Interviewer: The target is a bacterial protein of the polyketide cyclase / dehydrase and lipid transport family.

Its sequence is: MRTHYRFGHEWQVQARPDAVRALLEDVAGYGAWWPGLRVLADASTPSRRAARLEVRAPLGYRIRFTLTESSVDRHELRALLRGDLEGWCMWRVVATRGGSRVVFAQEVEARSRLLRLASPLLHHRLAGQHAALLGAAADGMRRALADGEGAPGQRVGAP

The starting minibinder is: MSREEIRKLIFRLAPLLFRELKLEVAEDAKEYGLSEEETRELFKDKSEDYLKVYLALVREIINQ

Backbone model:
């Protein structure tokens, strides 16, 4: 049965790499801008950012996991997933003429019995749900960071 | 697949998913040391997801 998934997605956003990076580093803040993703708890320690996340698929079922920072450098953010999905994900933010290109990569095992049962008959829907979630992230990121350039009277970085 | 074969598959699917739900909750309760109350809450939470997947599977089978 198929329980291993590898995903990649990328998009452009009209925002400086530092602003994009700040958004992505704040894992406990993902629920403020990422439709379909809810933060259940901030699980950070003094040395490591972490959050308990819930993703609601378009079919309505929930996928829950803890996302924990594993390494961070100027260009790449890596994290580990534990829970219904186990594995890793990575963000890379690359400067472009118009702002930033965001690269997402993820490799996970489906650990829940529910996902393992669903995969043989619904794998195409599961893959489509992942793509839709990342599309929502792209749109949410654009909205969250666009206000800093075009919103009259609104300060950049305000809550 | 005949209408009767479809009905039989759908009928068998529900108890299979319910068994898997119980096993998953029991495994998580043991692994994470959950209290009885936490286990009941986990069961309720996961049962909603199992129902949604069940309905999606039924829909997929019917629309074949």
């Amino acid at each position: 049965m198929r329980t291993h998934y590898r995903f990649g997605h990328e998009w452009q956003v009209q925002a400086r790499p530092d602003a994009v990076r700040a958004l992505l580093e704040d894992v406990a803040g993902y629920g403020a801008w990422w439709p379909g993703l809810r933060v259940l708890a901030d699980a950070s320690t003094p040395s490591r950012r972490a959050a308990r996340l819930e993703v609601r698929a378009p079919l309505g079922y929930r996928i829950r996991f803890t996302l924990t920072e594993s390494s961070v450098d100027r260009h790449e953010l890596r994290a580990l997933l534990r829970g219904d999905l186990e594995g890793w994900c990575m963000w890379r933010v690359v400067a472009t003429r118009g702002g930033s290109r965001v690269v997402f990569a993820q490799e996970v095992e489906a650990r829940s019995r529910l996902l393992r049962l669903a995969s043989p008959l619904l794998h195409h829907r599961l893959a489509g749900q992942h793509a839709a979630l990342l599309g929502a992230a792209a749109d949410g990121m654009r909205r969250a960071l666009a206000d800093g350039e075009g919103a009259p009277g609104q300060r950049v970085g305000a809550p | 697949m005949s209408r009767e074969e479809i009905r039989k598959l759908i009928f068998r699917l529900a108890p299979l998913l319910f068994r898997e739900l119980k096993l998953e909750v029991a495994e998580d309760a043991k692994e994470y040391g959950l209290s009885e109350e936490e286990t009941r809450e986990l069961f309720k939470d996961k049962s909603e997801d199992y129902l949604k997947v069940y309905l999606a599977l039924v829909r997929e089978i019917i629309n074949q």

Designer: All structures and binding outcomes here are computed predictions, not measurements.

Interviewer: The binder's Leu23 rests against the target's Arg113. Would you expect L23E to destabilise the complex?

Designer: No, predicted stability stays about the same, so the start remains the incumbent, the design to beat. Glu23 forms a salt bridge with Arg113, but contacts elsewhere come and go, and the changes may cancel.

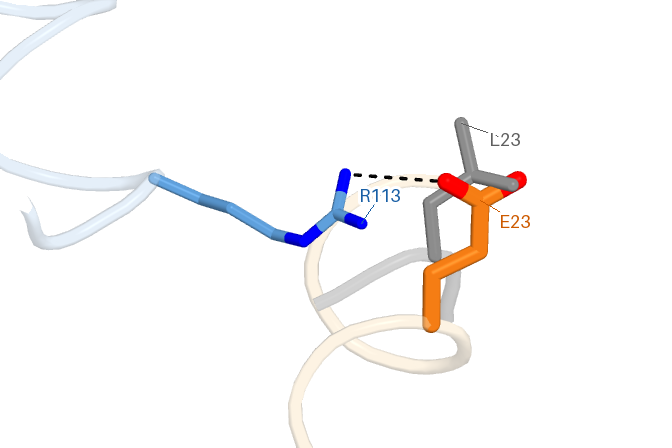
L23E beside target Arg113, with the old side chain gray, the new one orange and target residues blue. Throughout, dashed lines are the polar contacts of just the one model drawn; the text counts only contacts that most of the models share.

Interviewer: Binder Asp45 makes salt bridges with target Arg62 and Arg64, and its backbone hydrogen-bonds to Arg62. Does the binder attach better after D45E?

Designer: Yes, it is predicted to attach far better, and this becomes the incumbent. Glu45 keeps the backbone bond and the Arg64 bridge, while packing against Arg62 instead of bridging to it. Its extra carbon probably lets it fit the two arginines more comfortably.

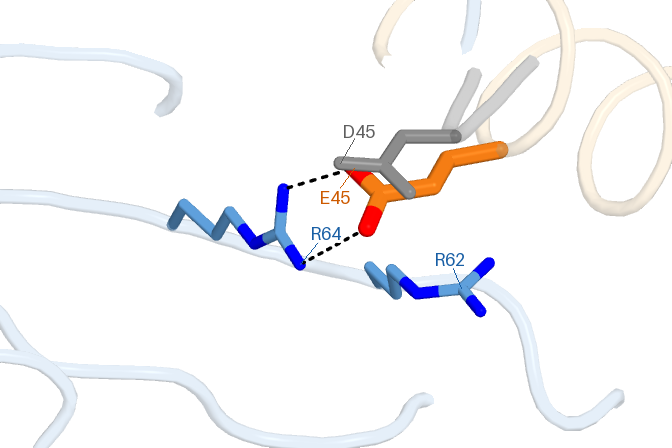
D45E with target Arg62 and Arg64.

Interviewer: Binder Leu17 touches target Leu117 in the incumbent. Is the L17F variant tighter or looser?

Designer: Neither; predicted affinity roughly matches, and the incumbent stays. Phenylalanine meets the same leucine, apparently gaining little from its size.

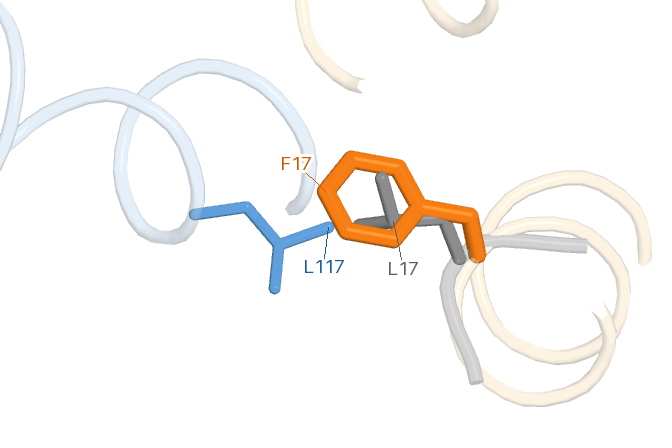
L17F beside target Leu117.

Interviewer: Binder Leu16 has no consistent target contact, while Leu57 lies against target Leu121. Is L16F with L57H favourable?

Designer: Yes, it is predicted to be favourable, and both swaps carry forward. Phe16 reaches target Leu117, and His57 hydrogen-bonds to that residue's backbone while still touching Leu121. Binder Asp49, Val53 and Glu60 also gain contacts with target Leu114, Ala118 and Leu121, respectively. Fuller coverage of this helix may explain the gain, though neither swap can claim it alone.

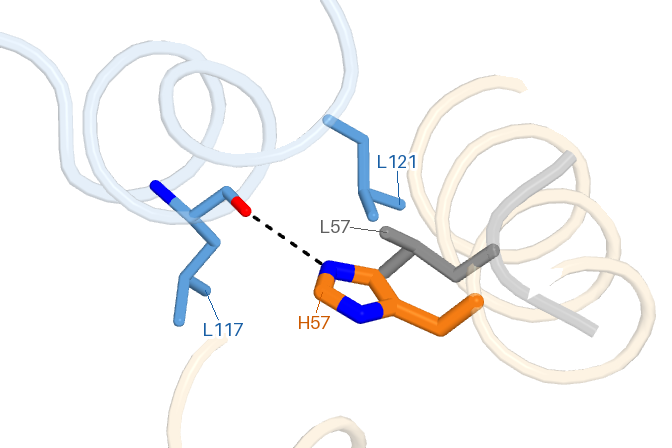
L57H with target Leu117 and Leu121.

Interviewer: Binder Asp49 touches target Tyr61, Arg62 and Leu114, holding Arg62 by both a salt bridge and a hydrogen bond to its backbone. Give me a call on D49A: keep, cut, or indifferent?

Designer: Cut; predicted binding is far worse. Ala49 touches only Tyr61. Binder Glu45 gains a salt bridge to Arg62 but loses its backbone bond, and Glu48 loses its bridge. The aspartate seems to organise this polar network, which a methyl group cannot do.

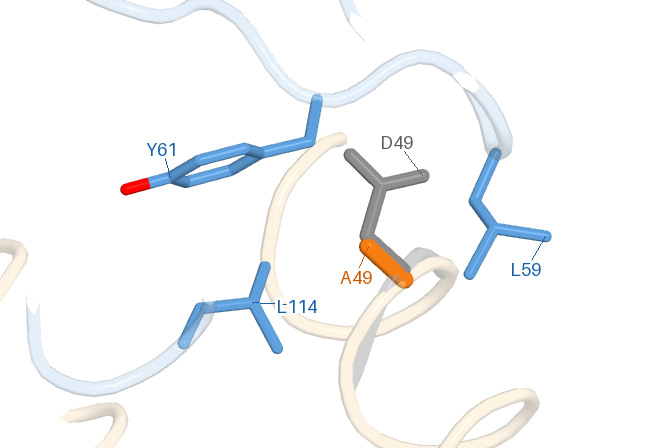
D49A with target Leu59, Tyr61 and Leu114, the old binder overlaid on the new pose.

Interviewer: Binder Glu45 engages target Arg62 and Arg64. Binder Tyr50 touches target Leu114 and Leu117 and hydrogen-bonds to the Leu114 backbone. Does the E45Y, Y50F variant hold on more tightly?

Designer: Seemingly not; its predicted grip loosens greatly, with no reliable placement on the target. Losing the charge, losing the hydroxyl or crowding position 45 could each be responsible.

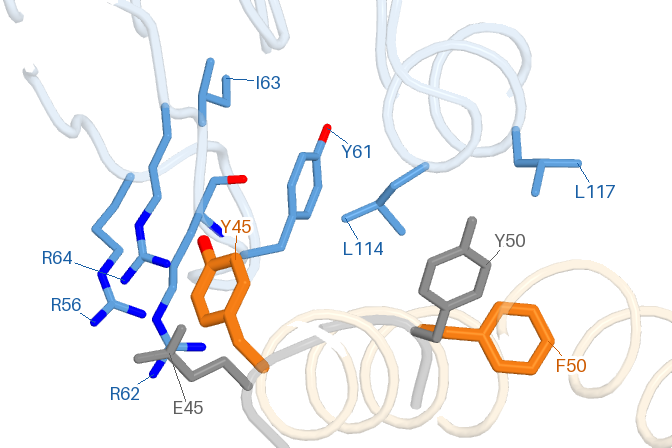
E45Y and Y50F overlaid on the earlier pose, near target Arg62, Arg64, Leu114 and Leu117.

Interviewer: Binder Leu23 contacts target Arg113. Binder Lys52 touches target Gly60 and bonds to its backbone, near the similarly charged Arg56. Would L23M with K52R destabilise the complex?

Designer: No, computed stability is about level, and neither swap is kept. Met23 still touches Arg113. Arg52 bonds to the backbone of target Leu59 and lies against Gly60 and Tyr61, still near Arg56. Both swaps preserve the general chemistry, which may be why little changes.

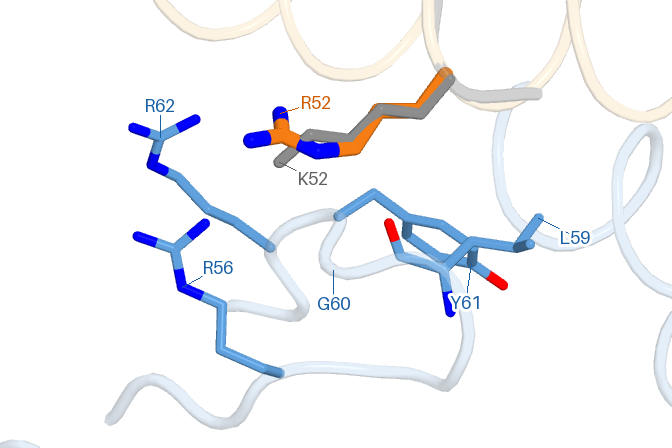
K52R with target Arg56, Leu59, Gly60, Tyr61 and Arg62.

Interviewer: Binder Glu27 and Glu48 form salt bridges with target Arg113 and Arg62, respectively. Does the binder attach better after E27R and E48M?

Designer: No, it is predicted to attach far less well, and its position becomes uncertain. Both acids disappear and a positive charge would face Arg113, a plausible penalty that I cannot divide between the swaps.

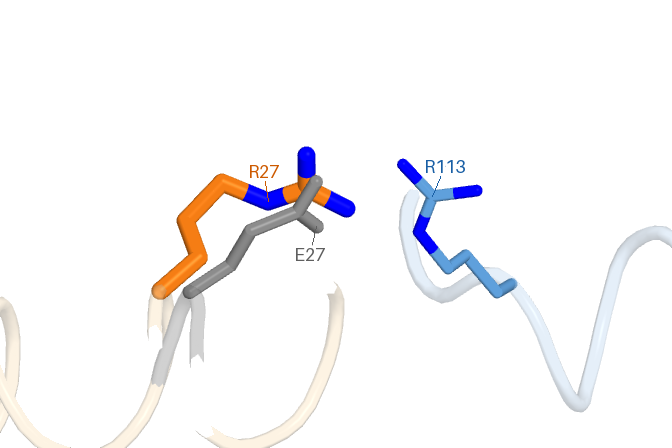
E27R overlaid on the earlier pose beside target Arg113.

Interviewer: Binder Leu17 touches target Leu117, while binder Tyr32 only grazes target Arg52 and Gly83. Is the L17F, Y32H variant tighter or looser than the incumbent?

Designer: Tighter, by prediction, and it takes over as incumbent. Phe17 stays against Leu117, and His32 has no lasting target contact. L17F alone is neutral in the earlier background, so the gain could involve His32 or the now adjacent Phe16. The contacts do not settle it.

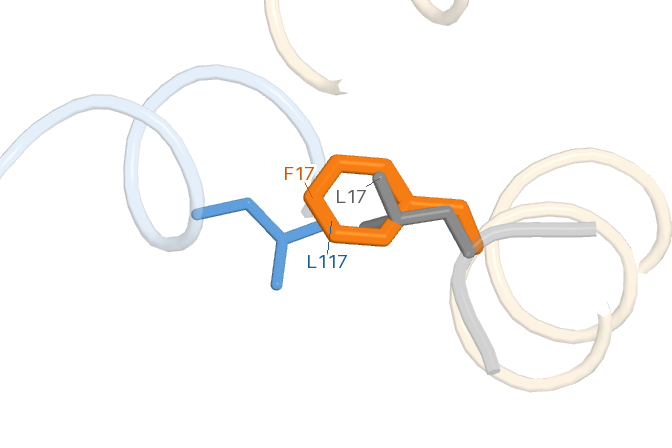
L17F against target Leu117.

Interviewer: Binder Glu24 leans on target Arg113 and hydrogen-bonds to the backbones of Arg113 and Leu114, but sits near the target's negative Asp84. Is E24I favourable?

Designer: No, it is predicted to be strongly unfavourable, with no trustworthy bound arrangement. Isoleucine's side chain cannot make those hydrogen bonds, which probably outweigh any repulsion from Asp84.

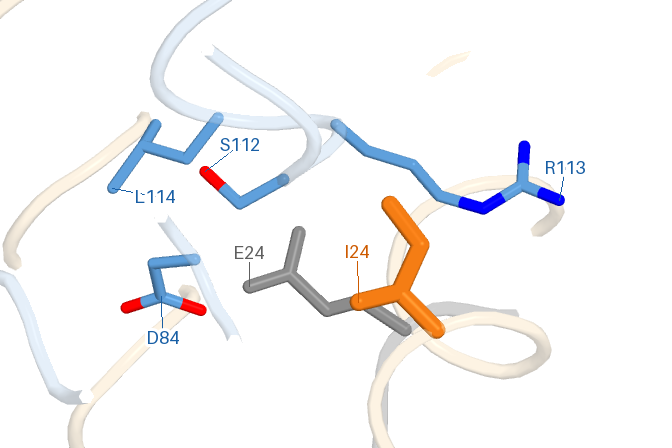
E24I overlaid on the earlier pose with target Asp84, Ser112, Arg113 and Leu114.

Interviewer: Binder His57 bonds to the backbone of target Leu117 and touches Leu121. What is your call on H57L: keep, cut, or indifferent?

Designer: Cut; modelled binding worsens. Leucine retains only the Leu121 contact, suggesting that this position does better when it also engages Leu117.

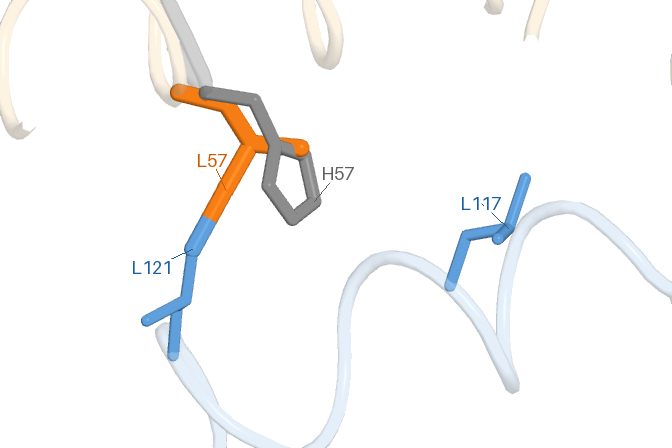
H57L with target Leu117 and Leu121.

Interviewer: Binder Tyr50 sits against target Leu114 and Leu117, bonding to the former's backbone, and binder Ala56 touches target Leu59. Does the Y50Q, A56V variant hold on more tightly?

Designer: Seemingly not; the computed grip is far looser, and no dependable complex emerges. Glutamine gives up an aromatic surface suited to leucines, while branched valine may crowd Leu59. Either could be at fault.

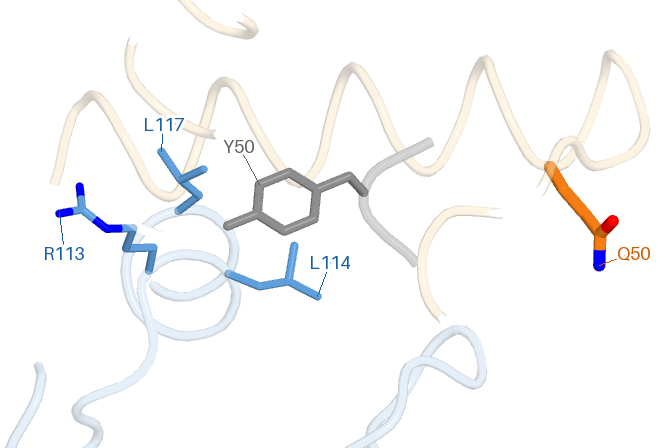
Y50Q overlaid on the earlier pose with target Arg113, Leu114 and Leu117.

Interviewer: Would replacing that same tyrosine, with its leucine contacts and hydrogen bond, through Y50W destabilise the complex?

Designer: No, stability is expected to stay similar, and the incumbent keeps Tyr50. Trp50 lacks the hydrogen bond but covers target Arg113, Leu114 and Leu117, and binder Glu24 is no longer close to target Asp84. Broader packing may make up for the missing bond.

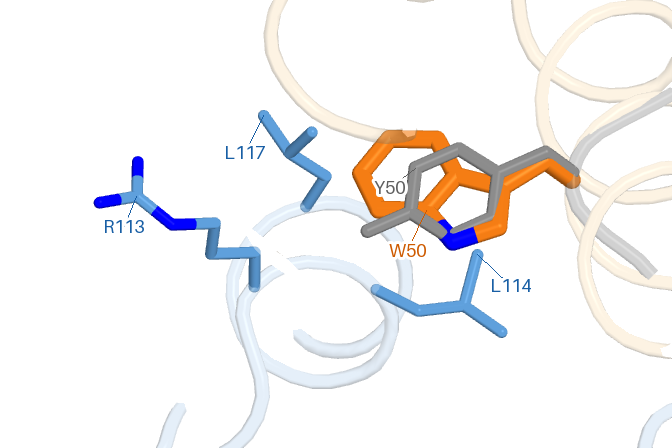
Y50W with target Arg113, Leu114 and Leu117.

Interviewer: Binder Glu27 pairs with target Arg113, and binder Glu60 rests on target Leu121. Does the binder attach better after E27V and E60G?

Designer: No, it attaches less well in the prediction. Neither new residue keeps a regular target contact. Both losses may matter, and glycine may also weaken the binder's helix.

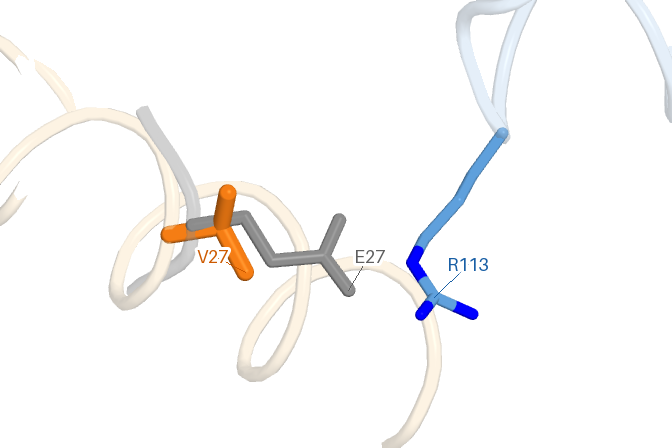
E27V beside target Arg113.

Interviewer: Binder His32 has no stable partner on the target, while His57 engages target Leu117 and Leu121. Is the H32E, H57F variant tighter or looser?

Designer: Neither; computed affinity is about equal, so the incumbent stands. Glu32 also finds no partner. Phe57 loses the hydrogen bond but touches both leucines, while binder Tyr50 loses its Leu117 contact. A ring reaching both leucines seems to serve with or without that bond.

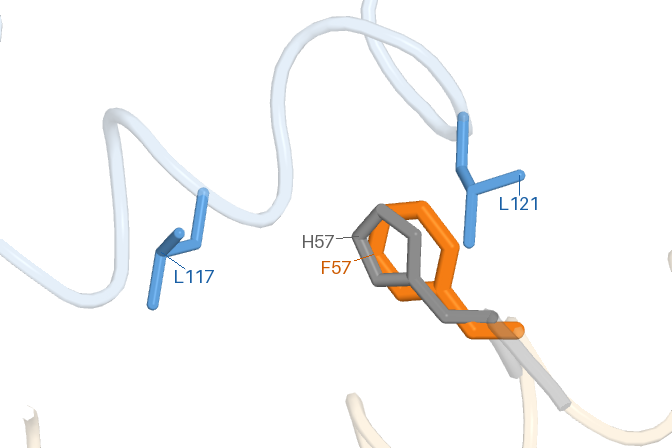
H57F with target Leu117 and Leu121.

Interviewer: Binder Lys52 bonds to the backbone of target Gly60 near Arg56, and binder His57 spans target Leu117 and Leu121. Is K52M with H57L favourable?

Designer: No, the prediction is unfavourable. Met52 trades the hydrogen bond and charge repulsion for packing against target Gly60 and Tyr61, and binder Lys46 gains a salt bridge with target Asp84. Leu57 again touches only Leu121. Since H57L alone also does worse, it could account for the decline.

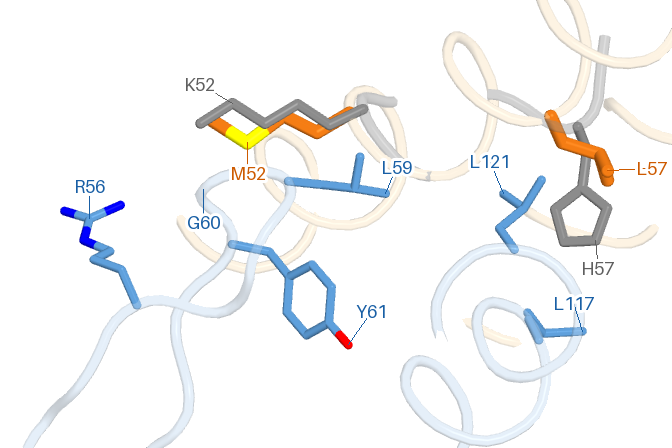
K52M and H57L with target Arg56, Gly60, Tyr61, Leu117 and Leu121.

Interviewer: Which design is best overall?

Designer: The incumbent carrying L16F, L17F, Y32H, D45E and L57H. It is predicted to bind far better than the start, with a confidently modelled interface.

Its sequence is: MSREEIRKLIFRLAPFFFRELKLEVAEDAKEHGLSEEETRELFKEKSEDYLKVYLAHVREIINQ

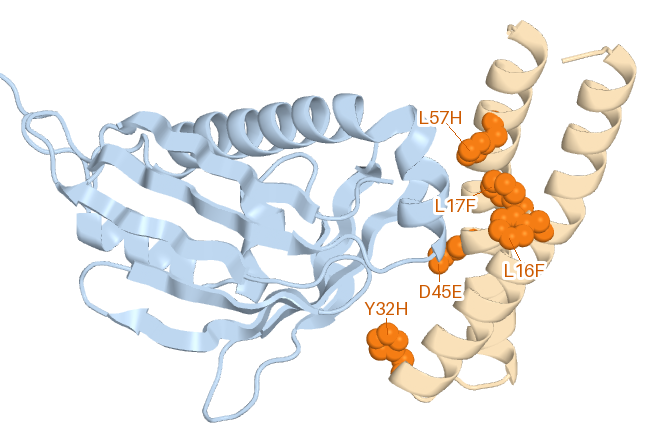
The final complex, with the target pale blue, the binder pale orange and side chains that differ from the start as orange spheres.

Interviewer: What does this target want from a binder?

Designer: The predictions favour acids facing its arginines and rings against its leucine-rich helix. At the target strand bearing Arg62 and Arg64, they prefer glutamate to aspartate at binder position 45, and aspartate to alanine at 49. At the backbone of target Arg113 and Leu114, they favour a hydrogen-bond acceptor such as binder Glu24, despite a nearby negative charge. Binder Glu27, Glu48 and Glu60 look worth retaining, though that evidence comes from paired swaps.

Against target Leu114, Leu117 and Leu121, the predictions favour tyrosine or tryptophan at binder position 50 and histidine or phenylalanine at 57. Binder Phe16 and Phe17 join this patch, with their individual benefit unresolved, while position 23 tolerates some variety. They argue against replacing the interface acids with nonpolar or positive side chains, and against leucine at 57.